Antibody Fv against a bacterial short-chain dehydrogenase: interface notes

The target is a bacterial short-chain dehydrogenase, possibly only one domain of it. Enzymes of this family typically use a nicotinamide cofactor to move hydride to or from their substrates. The binder is an antibody Fv. Everything here, structures and outcomes alike, is computed: each outcome is a predicted shift in binding, and none has been measured. Residues are numbered sequentially along each chain shown.

Target sequence: MPRKLEGKVAIVTGGNSGIGEVTVHLFAQEGASLAIMARREEQGKIVQAAVQAKGGTAEIIRCGVSKSDDIRDAVDKTVALFGGVDVLFNNAGGGGPQQFPNESLQ
Starting design, heavy and light chains: VH: QVQLVQSGAEVKKPGASVKVSCETSGYSITSQSLSWVRQAPGHGLEWMGWIYAKNGRTNYAQKLQGRVTMTTDTSTSTAYMELRSLRSDDTAVYYCARRHPSPNGRGYWGQGTLVTVSS VL: DIQMTQSPSSVSASVGDRVTITCRASQGIDTILAWFQHKPGKAPKLLIYAASRLQSGVPSRFSGSGSGTDFTLTISSLQPEDFATYYCQQMASTRRTFGQGTRLEIK

Predicted complex (target, then binder):
């Protein structure tokens, strides 16, 4: 039986700490490829390395220079890297007035 | 198995438009982005852009902004690339491609479509 | 856009030779770089992804290295089927770019 997210691509905002970091590990454990949104890549690299050490796939997506475009930019970059996006987990909460729904968690 | 089949060769005059099709099979056209790449005679590969059918977003090479439109028709599983205001230096073989450079993406390419622009 | 500069533009070599092709990015791209082989009349073929990872089915005489801005493709012992044009491509940006290509010819 395939893992719940086998072959899927997920973006996790704020995936470098807290609930976001836990979510990254859970999604990777279920077979997803992870795009970890982080403003500074050094914070995300520790999470990325931990995922990779367990045989998972994760890449860091740096935030854009414009706050209004951060999610759209992350989707575009994730599509460029992984060919698609299946799940958007918006952990950042207070980052803006509009949030994308999380299909797998809603 | 994944297959990308392109429309046949075309001859165009400068100022005209061309629309190349790429029929996909073996995967859902909405599951992966599709890129267009061209090669002019005696020149290297040039990335033209990609379209992600799931959300309709496109990203085009800067030099082609305003002249290129990439679309999909999900009911026929077909992608299209339209290049307008053709010039002789648009003579090239045009490819559609589905690929992930990393991590473990499998690359699939159409057979290529020759577009010749001559007066 | 990120420019990719390959060198040399062409190389003449004999079967059995070791060949090295370099690619330089105009800004850092970490390891998000691929190498392609292109023969006339065929679609391009992916050889190396993530700068150094060999694509399945590609002979082990091909190897890639580098990170940041400087990257190298090496063919350790050239075979007759390796005469082709080679391209690097960055995918770190949403607007991908190819290098200008390196033509590998029979001496």
């Amino acid at each position: 039986m395939p893992r719940k997210l086998e072959g899927k691509v997920a973006i996790v905002t704020g995936g470098n700490s807290g609930i976001g970091e836990v979510t990254v590990h859970l999604f990777a454990q279920e077979g997803a490829s992870l795009a970890i949104m982080a403003r500074r890549e050094e914070q995300g690299k520790i999470v990325q390395a931990a995922v990779q050490a367990k045989g998972g796939t994760a890449e860091i997506i740096r935030c854009g220079v414009s706050k209004s475009d951060d999610i759209r930019d992350a989707v575009d970059k994730t599509v460029a890297l992984f060919g698609g996006v299946d799940v958007l987990f918006n952990n950042a909460g207070g980052g803006g007035p509009q949030q994308f729904p999380n299909e797998s968690l809603q | 198995q994944v297959q990308l089949v392109q429309s046949g060769a075309e001859v165009k005059k400068p100022g005209a438009s061309v629309k190349v099709s790429c029929e996909t099979s073996g995967y859902s056209i909405t599951s992966q982005s599709l890129s267009w790449v061209r090669q002019a005679p005696g020149h290297g590969l040039e990335w033209m852009g990609w379209i992600y059918a799931k959300n309709g977003r496109t990203n085009y090479a800067q030099k082609l902004q305003g002249r290129v439109t990439m679309t999909t028709d999900t009911s026929t599983s077909t992608a299209y690339m339209e290049l307008r205001s053709l010039r002789s230096d648009d003579t090239a073989v045009y490819y559609c491609a589905r690929r992930h450079p990393s991590p473990n993406g499998r690359g699939y390419w159409g057979q290529g479509t020759l577009v010749t622009v001559s007066s | 856009d990120i420019q990719m500069t390959q060198s040399p533009s062409s190389v003449s070599a004999s079967v059995g030779d070791r060949v090295t092709i370099t690619c330089r990015a105009s800004q850092g791209i970490d390891t998000i770089l691929a190498w392609f082989q292109h023969k006339p009349g065929k679609a391009p073929k992916l050889l190396i992804y993530a700068a150094s990872r060999l694509q399945s089915g590609v002979p082990s005489r091909f190897s890639g290295s580098g990170s940041g801005t400087d990257f190298t493709l090496t063919i350790s012992s050239l075979q007759p089927e390796d005469f082709a044009t080679y391209y690097c491509q960055q995918m770190a940006s949403t607007r991908r770019t190819f290098g200008q290509g390196t033509r590998l010819e029979i001496k």

The site combines a helical stretch of the target around D76, V79 and A80 with the loop that follows it, G83 to D86. In the starting design, heavy W50, Y52, K54 and R57 (CDR-H2) cover the helix and loop, while heavy Q32 and S33 (CDR-H1) meet G83. Heavy H100 and P103 (CDR-H3) reach F82. The light chain adds I32 on L81, T94 beside D76 and K77, and R96 at A80. Each variant below is compared with the incumbent, the best design so far.

Heavy R57Y, in CDR-H2, is predicted to destabilize the complex strongly, so the starting design remains the incumbent. Heavy R57 forms a salt bridge with target D76 and packs against D76 and R72, despite sharing R72's positive charge. The model gives no trustworthy placement for Y57. A likely reason for the loss is that tyrosine, being uncharged, cannot replace the salt bridge.

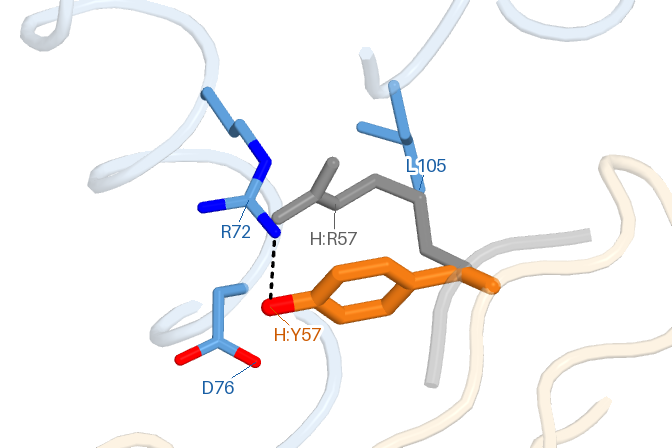
Heavy R57Y beside target R72, D76 and L105, with the old side chain in gray, the new one in orange and the target's residues in blue. Only one of the repeated predictions is pictured each time, with dashes for its possible hydrogen bonds; the text follows the consensus of the predictions, so the two can differ.

Light T94E, in CDR-L3, is predicted to be deleterious, and it is not kept. Light T94 packs on target D76 and K77, a pair of opposite charges. The new side chain has no reliable modelled position, so the explanation is tentative: glutamate may suffer from the negative charge of D76, with K77 not making up for it.

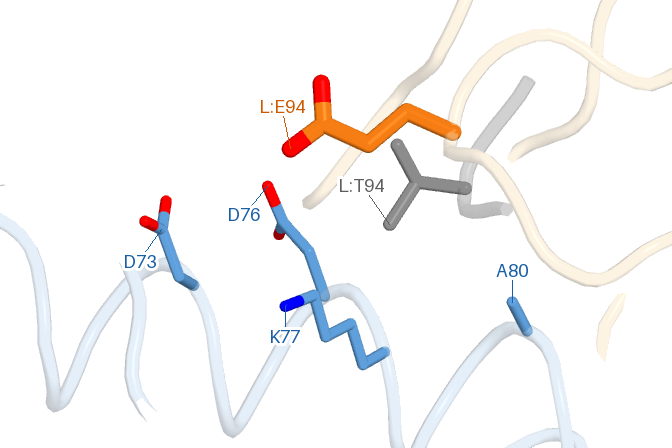
Light T94E laid onto the earlier design's pose, near target D73, D76, K77 and A80.

Heavy Q32R, in CDR-H1, is predicted to strengthen binding greatly and becomes part of the incumbent. Heavy Q32 only packs on target G83. R32 keeps that packing, hydrogen-bonds to the backbone of G7 and forms a salt bridge with D86. The light chain loses its D30 salt bridge with target R62 and the packing of R96 on A80, yet the balance is favorable, probably because the arginine's positive charge answers D86.

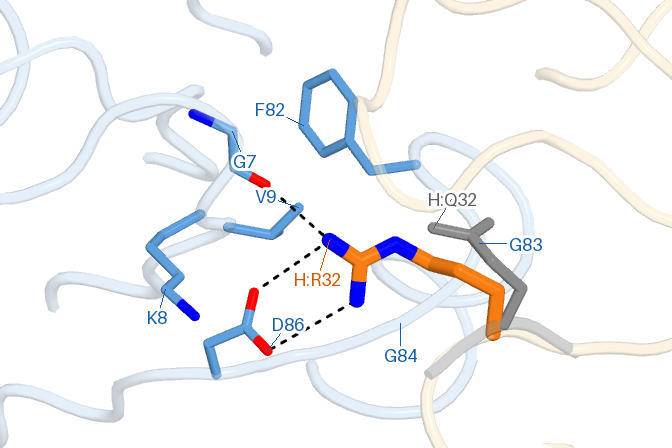
Heavy Q32R with target G7, K8, V9, F82, G83, G84 and D86.

Heavy S33I and heavy R57Y, made together, are predicted to weaken binding severely; the incumbent stands. The backbone hydrogen bond between heavy residue 33 and target G83 survives, and I33 also packs on G83. Y57, however, holds no steady contact where R57 had its salt bridge with D76, and the pose shifts. Since R57Y alone is also strongly deleterious in the starting design, the lost charge pairing may be enough to explain this result; the effect of S33I remains unclear.

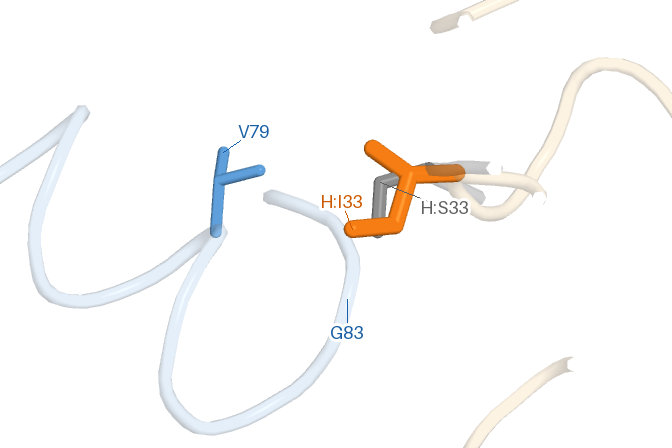
Heavy S33I with target V79 and G83.

Heavy R32H, combined with light M91L in CDR-L3, is predicted to be strongly deleterious, and neither replacement is kept. Heavy H32 still packs on target G83 but loses the hydrogen bond to G7 and the salt bridge with D86. Light L91 packs on A80, which M91 only grazes, and light R96 packs there again. The two effects are not separated, though the shorter histidine's loss of polar and charged contacts is the likelier cause.

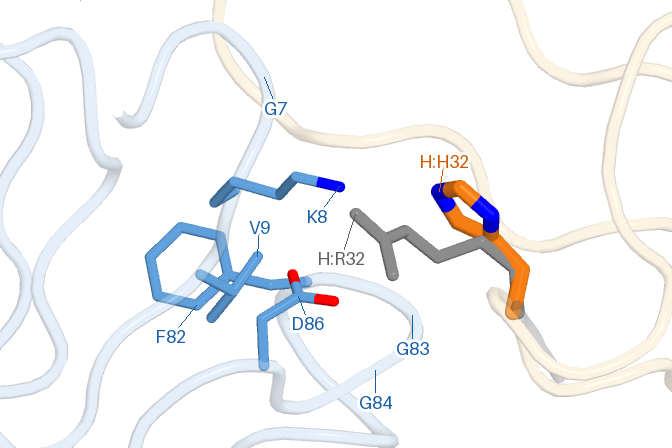
Heavy R32H with target G7, K8, V9, F82, G83, G84 and D86.

Heavy Y52H, in CDR-H2, is predicted to weaken binding, leaving the incumbent unchanged. Heavy Y52 packs on target V79 and G84 and hydrogen-bonds to the backbone of V85. H52 gives up all three for a hydrogen bond to D76, and the pose shifts, moving heavy K54's hydrogen bond from V85 to Q106. The smaller histidine ring probably cannot cover the same surface.

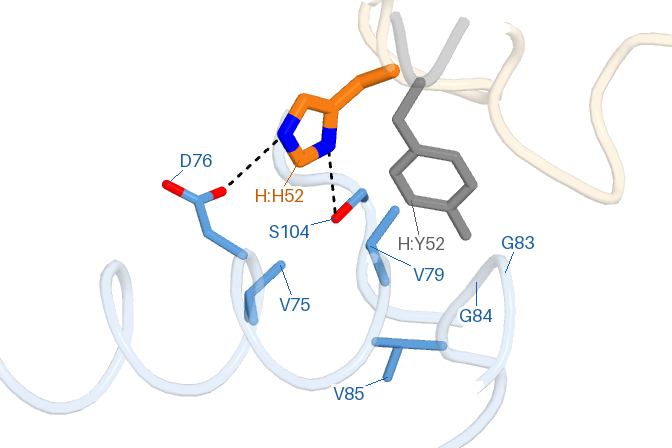
Heavy Y52H with target V75, D76, V79, G83, G84, V85 and S104.

Heavy S102N, in CDR-H3, and light I32E, in CDR-L1, together are predicted to be deleterious, and the incumbent keeps both original residues. Heavy N102 gains a hydrogen bond to target E6. Light I32 packs on E59 and L81; E32 still packs on L81 but brings a second negative charge close to E59. That repulsion is a plausible cause, although the pair is not tested separately.

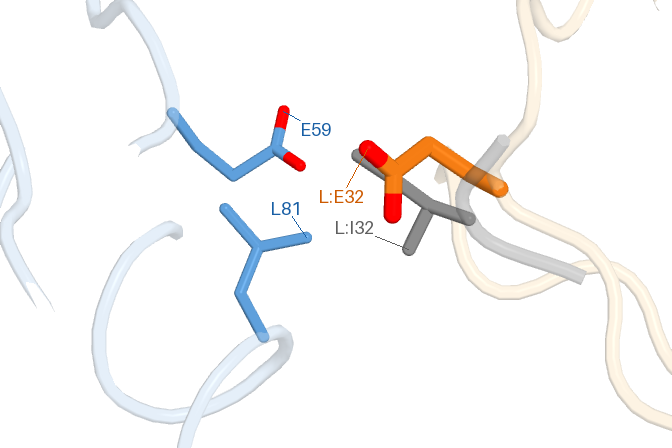
Light I32E with target E59 and L81.

Heavy N104H, in CDR-H3, is predicted to be neutral, and the incumbent keeps N104. That residue makes only slight contact with target T57, and H104 makes no steady contact at all. With so little at stake, the lack of effect is unsurprising.

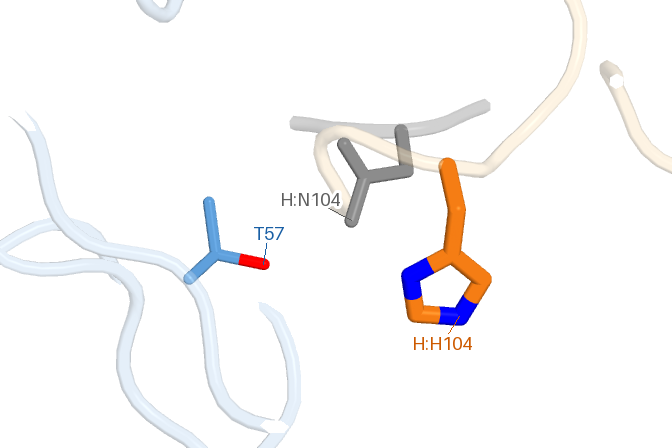
Heavy N104H with target T57.

Heavy K54R, in CDR-H2, and light A92R, in CDR-L3, are together predicted to destabilize the complex, so neither is carried forward. Heavy R54 keeps the hydrogen bond to the backbone of target V85, and heavy P101 gains packing on V9 and F82. Light A92 touches L81 lightly, whereas R92 sits close to K77, which is also positive. This repulsion may be the cost, but the pair leaves the blame unassigned.

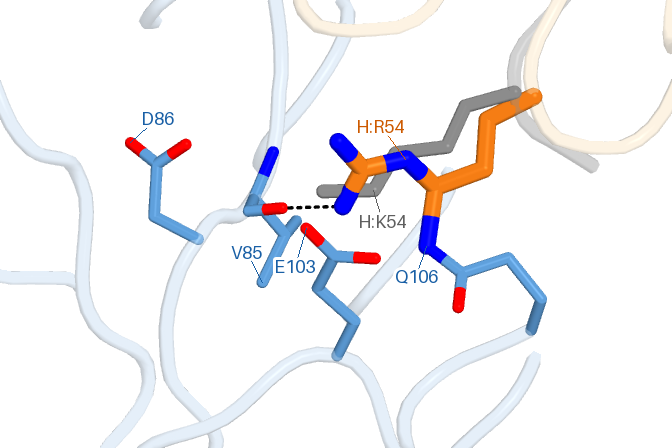
Heavy K54R with target V85, D86, E103 and Q106.

Light R96L, in CDR-L3, is predicted to be beneficial and joins heavy R32 in the incumbent. Light R96 hydrogen-bonds to the backbone of target A80; L96 gives that up and packs on A80 instead, as heavy W50 now does too. An apolar side chain probably suits the alanine better, enough to offset the lost hydrogen bond and the loss of packing by heavy P103 on S33 and light I32 on L81.

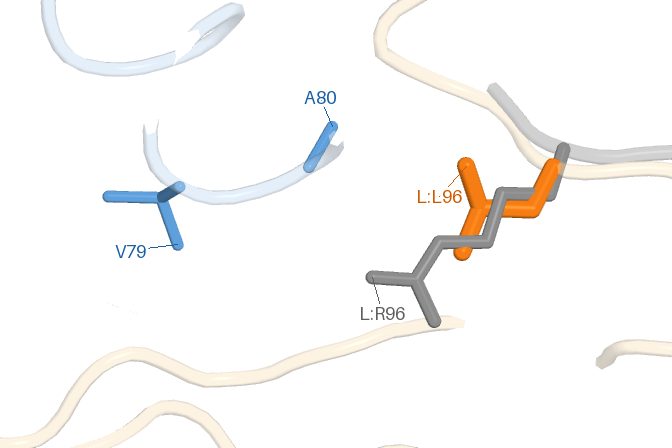
Light R96L with target V79 and A80.

Heavy Y52E, with heavy R99L in CDR-H3, is predicted to be severely destabilizing; the incumbent is unchanged. Heavy E52 keeps only the packing on target V79, losing G84 and the hydrogen bond to V85. Heavy R99 has just faint contacts with A80 and L81, and L99 has none that hold. The pose shifts, and heavy W50 comes away from D76 and A80. Losing the aromatic ring at 52 is the likelier problem, but this variant cannot prove it.

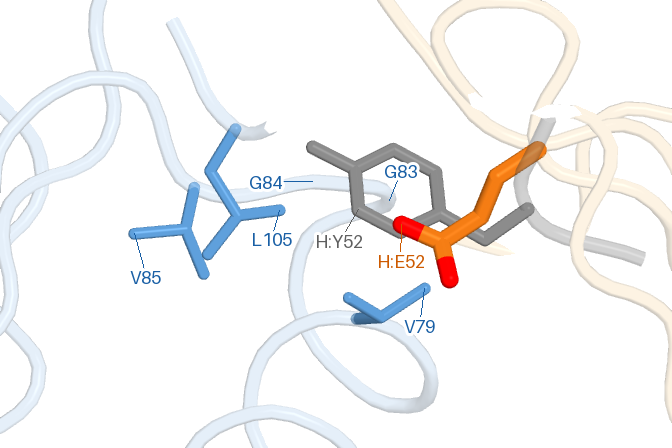
Heavy Y52E with target V79, G83, G84, V85 and L105.

Light R53I, in CDR-L2, is predicted to be neutral, and the incumbent retains the arginine. Light R53 only brushes target Q52 and G56, and I53 makes no steady contact. Little is lost because, in this pose, the arginine contributes little.

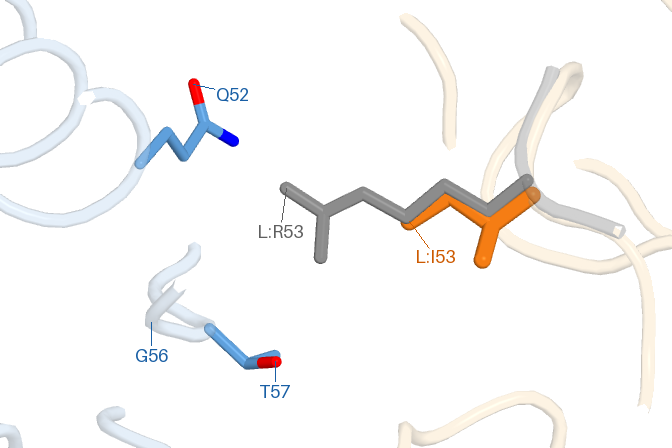
Light R53I with target Q52, G56 and T57.

Heavy R99M, in CDR-H3, is also predicted to be neutral, and R99 stays. Its contacts with target A80 and L81 are slight in the incumbent, and M99 does not settle against the target. Neither the arginine's charge nor the methionine's apolar chain seems to matter much in this pose.

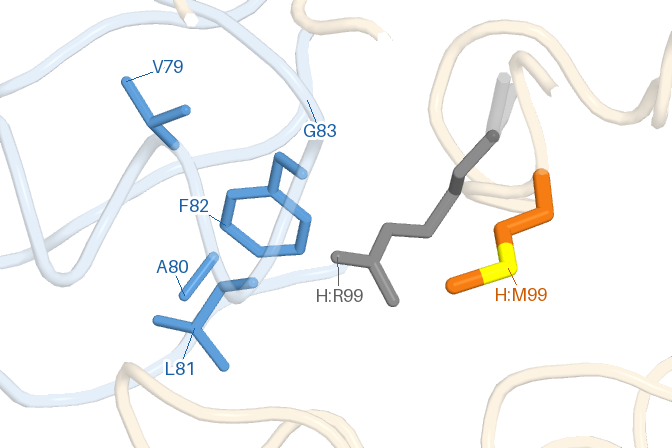
Heavy R99M with target V79, A80, L81, F82 and G83.

Heavy S33A, in CDR-H1, and light I32R, in CDR-L1, are together predicted to strengthen binding, and both enter the incumbent. Heavy A33 keeps the backbone hydrogen bond with target G83. Light R32 packs on E59 and L81, forms a salt bridge with E59 and hydrogen-bonds to the backbone of I60. Elsewhere, heavy N59 gains a hydrogen bond to D76 and light R53 one to T57. The new charge pairing probably helps, but the share owed to each replacement is unknown.

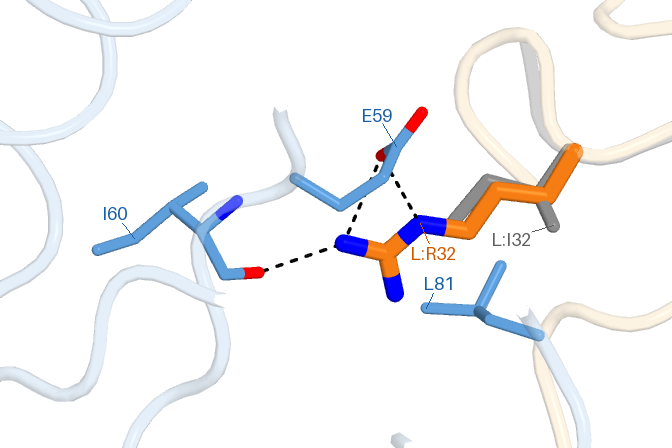
Light I32R with target E59, I60 and L81.

Heavy S102Q, in CDR-H3, is predicted to be neutral, so S102 is retained. Heavy S102 lightly touches target S33, while Q102 hydrogen-bonds to E6 and packs on G7. The contacts do not explain why these additions bring no predicted gain.

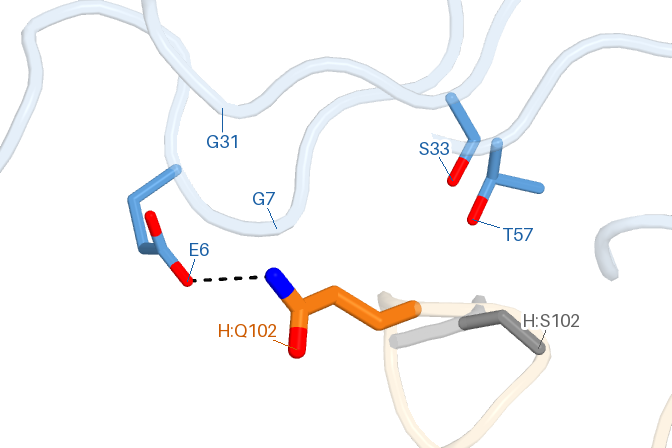
Heavy S102Q with target E6, G7, G31, S33 and T57.

The best design overall is therefore the incumbent carrying heavy Q32R and S33A with light I32R and R96L. It is predicted to bind far more strongly than the starting design.

Best design, heavy and light chains: VH: QVQLVQSGAEVKKPGASVKVSCETSGYSITSRALSWVRQAPGHGLEWMGWIYAKNGRTNYAQKLQGRVTMTTDTSTSTAYMELRSLRSDDTAVYYCARRHPSPNGRGYWGQGTLVTVSS VL: DIQMTQSPSSVSASVGDRVTITCRASQGIDTRLAWFQHKPGKAPKLLIYAASRLQSGVPSRFSGSGSGTDFTLTISSLQPEDFATYYCQQMASTRLTFGQGTRLEIK

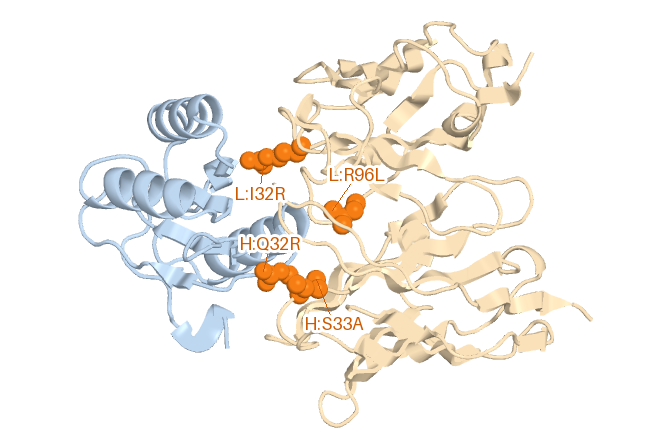
The whole final complex, with the target in pale blue, the binder in pale orange and the side chains that differ from the start as orange spheres.

The predictions favor a binder that matches this target's charges around a well-packed center. Heavy 57 wants arginine, to pair with target D76; tyrosine fails there both alone and in combination. Heavy 32 also favors arginine, which reaches D86 and G7, where glutamine and histidine do not. Heavy 52 favors tyrosine, whose ring packs on V79 and G84; histidine is worse, and glutamate fares badly in a paired variant.

Heavy 33 meets G83 through its backbone, so a small side chain such as alanine is enough, though its own effect is not isolated. On the light chain, position 96 favors an apolar leucine against A80. Position 32 appears to favor a positive charge facing E59 and to disfavor a negative one, though both were tested only alongside other changes.

What to avoid is mostly like charge: an acid at light 94, near D76, is predicted to hurt, and an added arginine at light 92, near K77, is suspect. Heavy 99, 102 and 104 and light 53 look tolerant in the variants tested singly. That tolerance is provisional for heavy R99 and light R53, which make firmer contacts in the final model than in the one where they were replaced.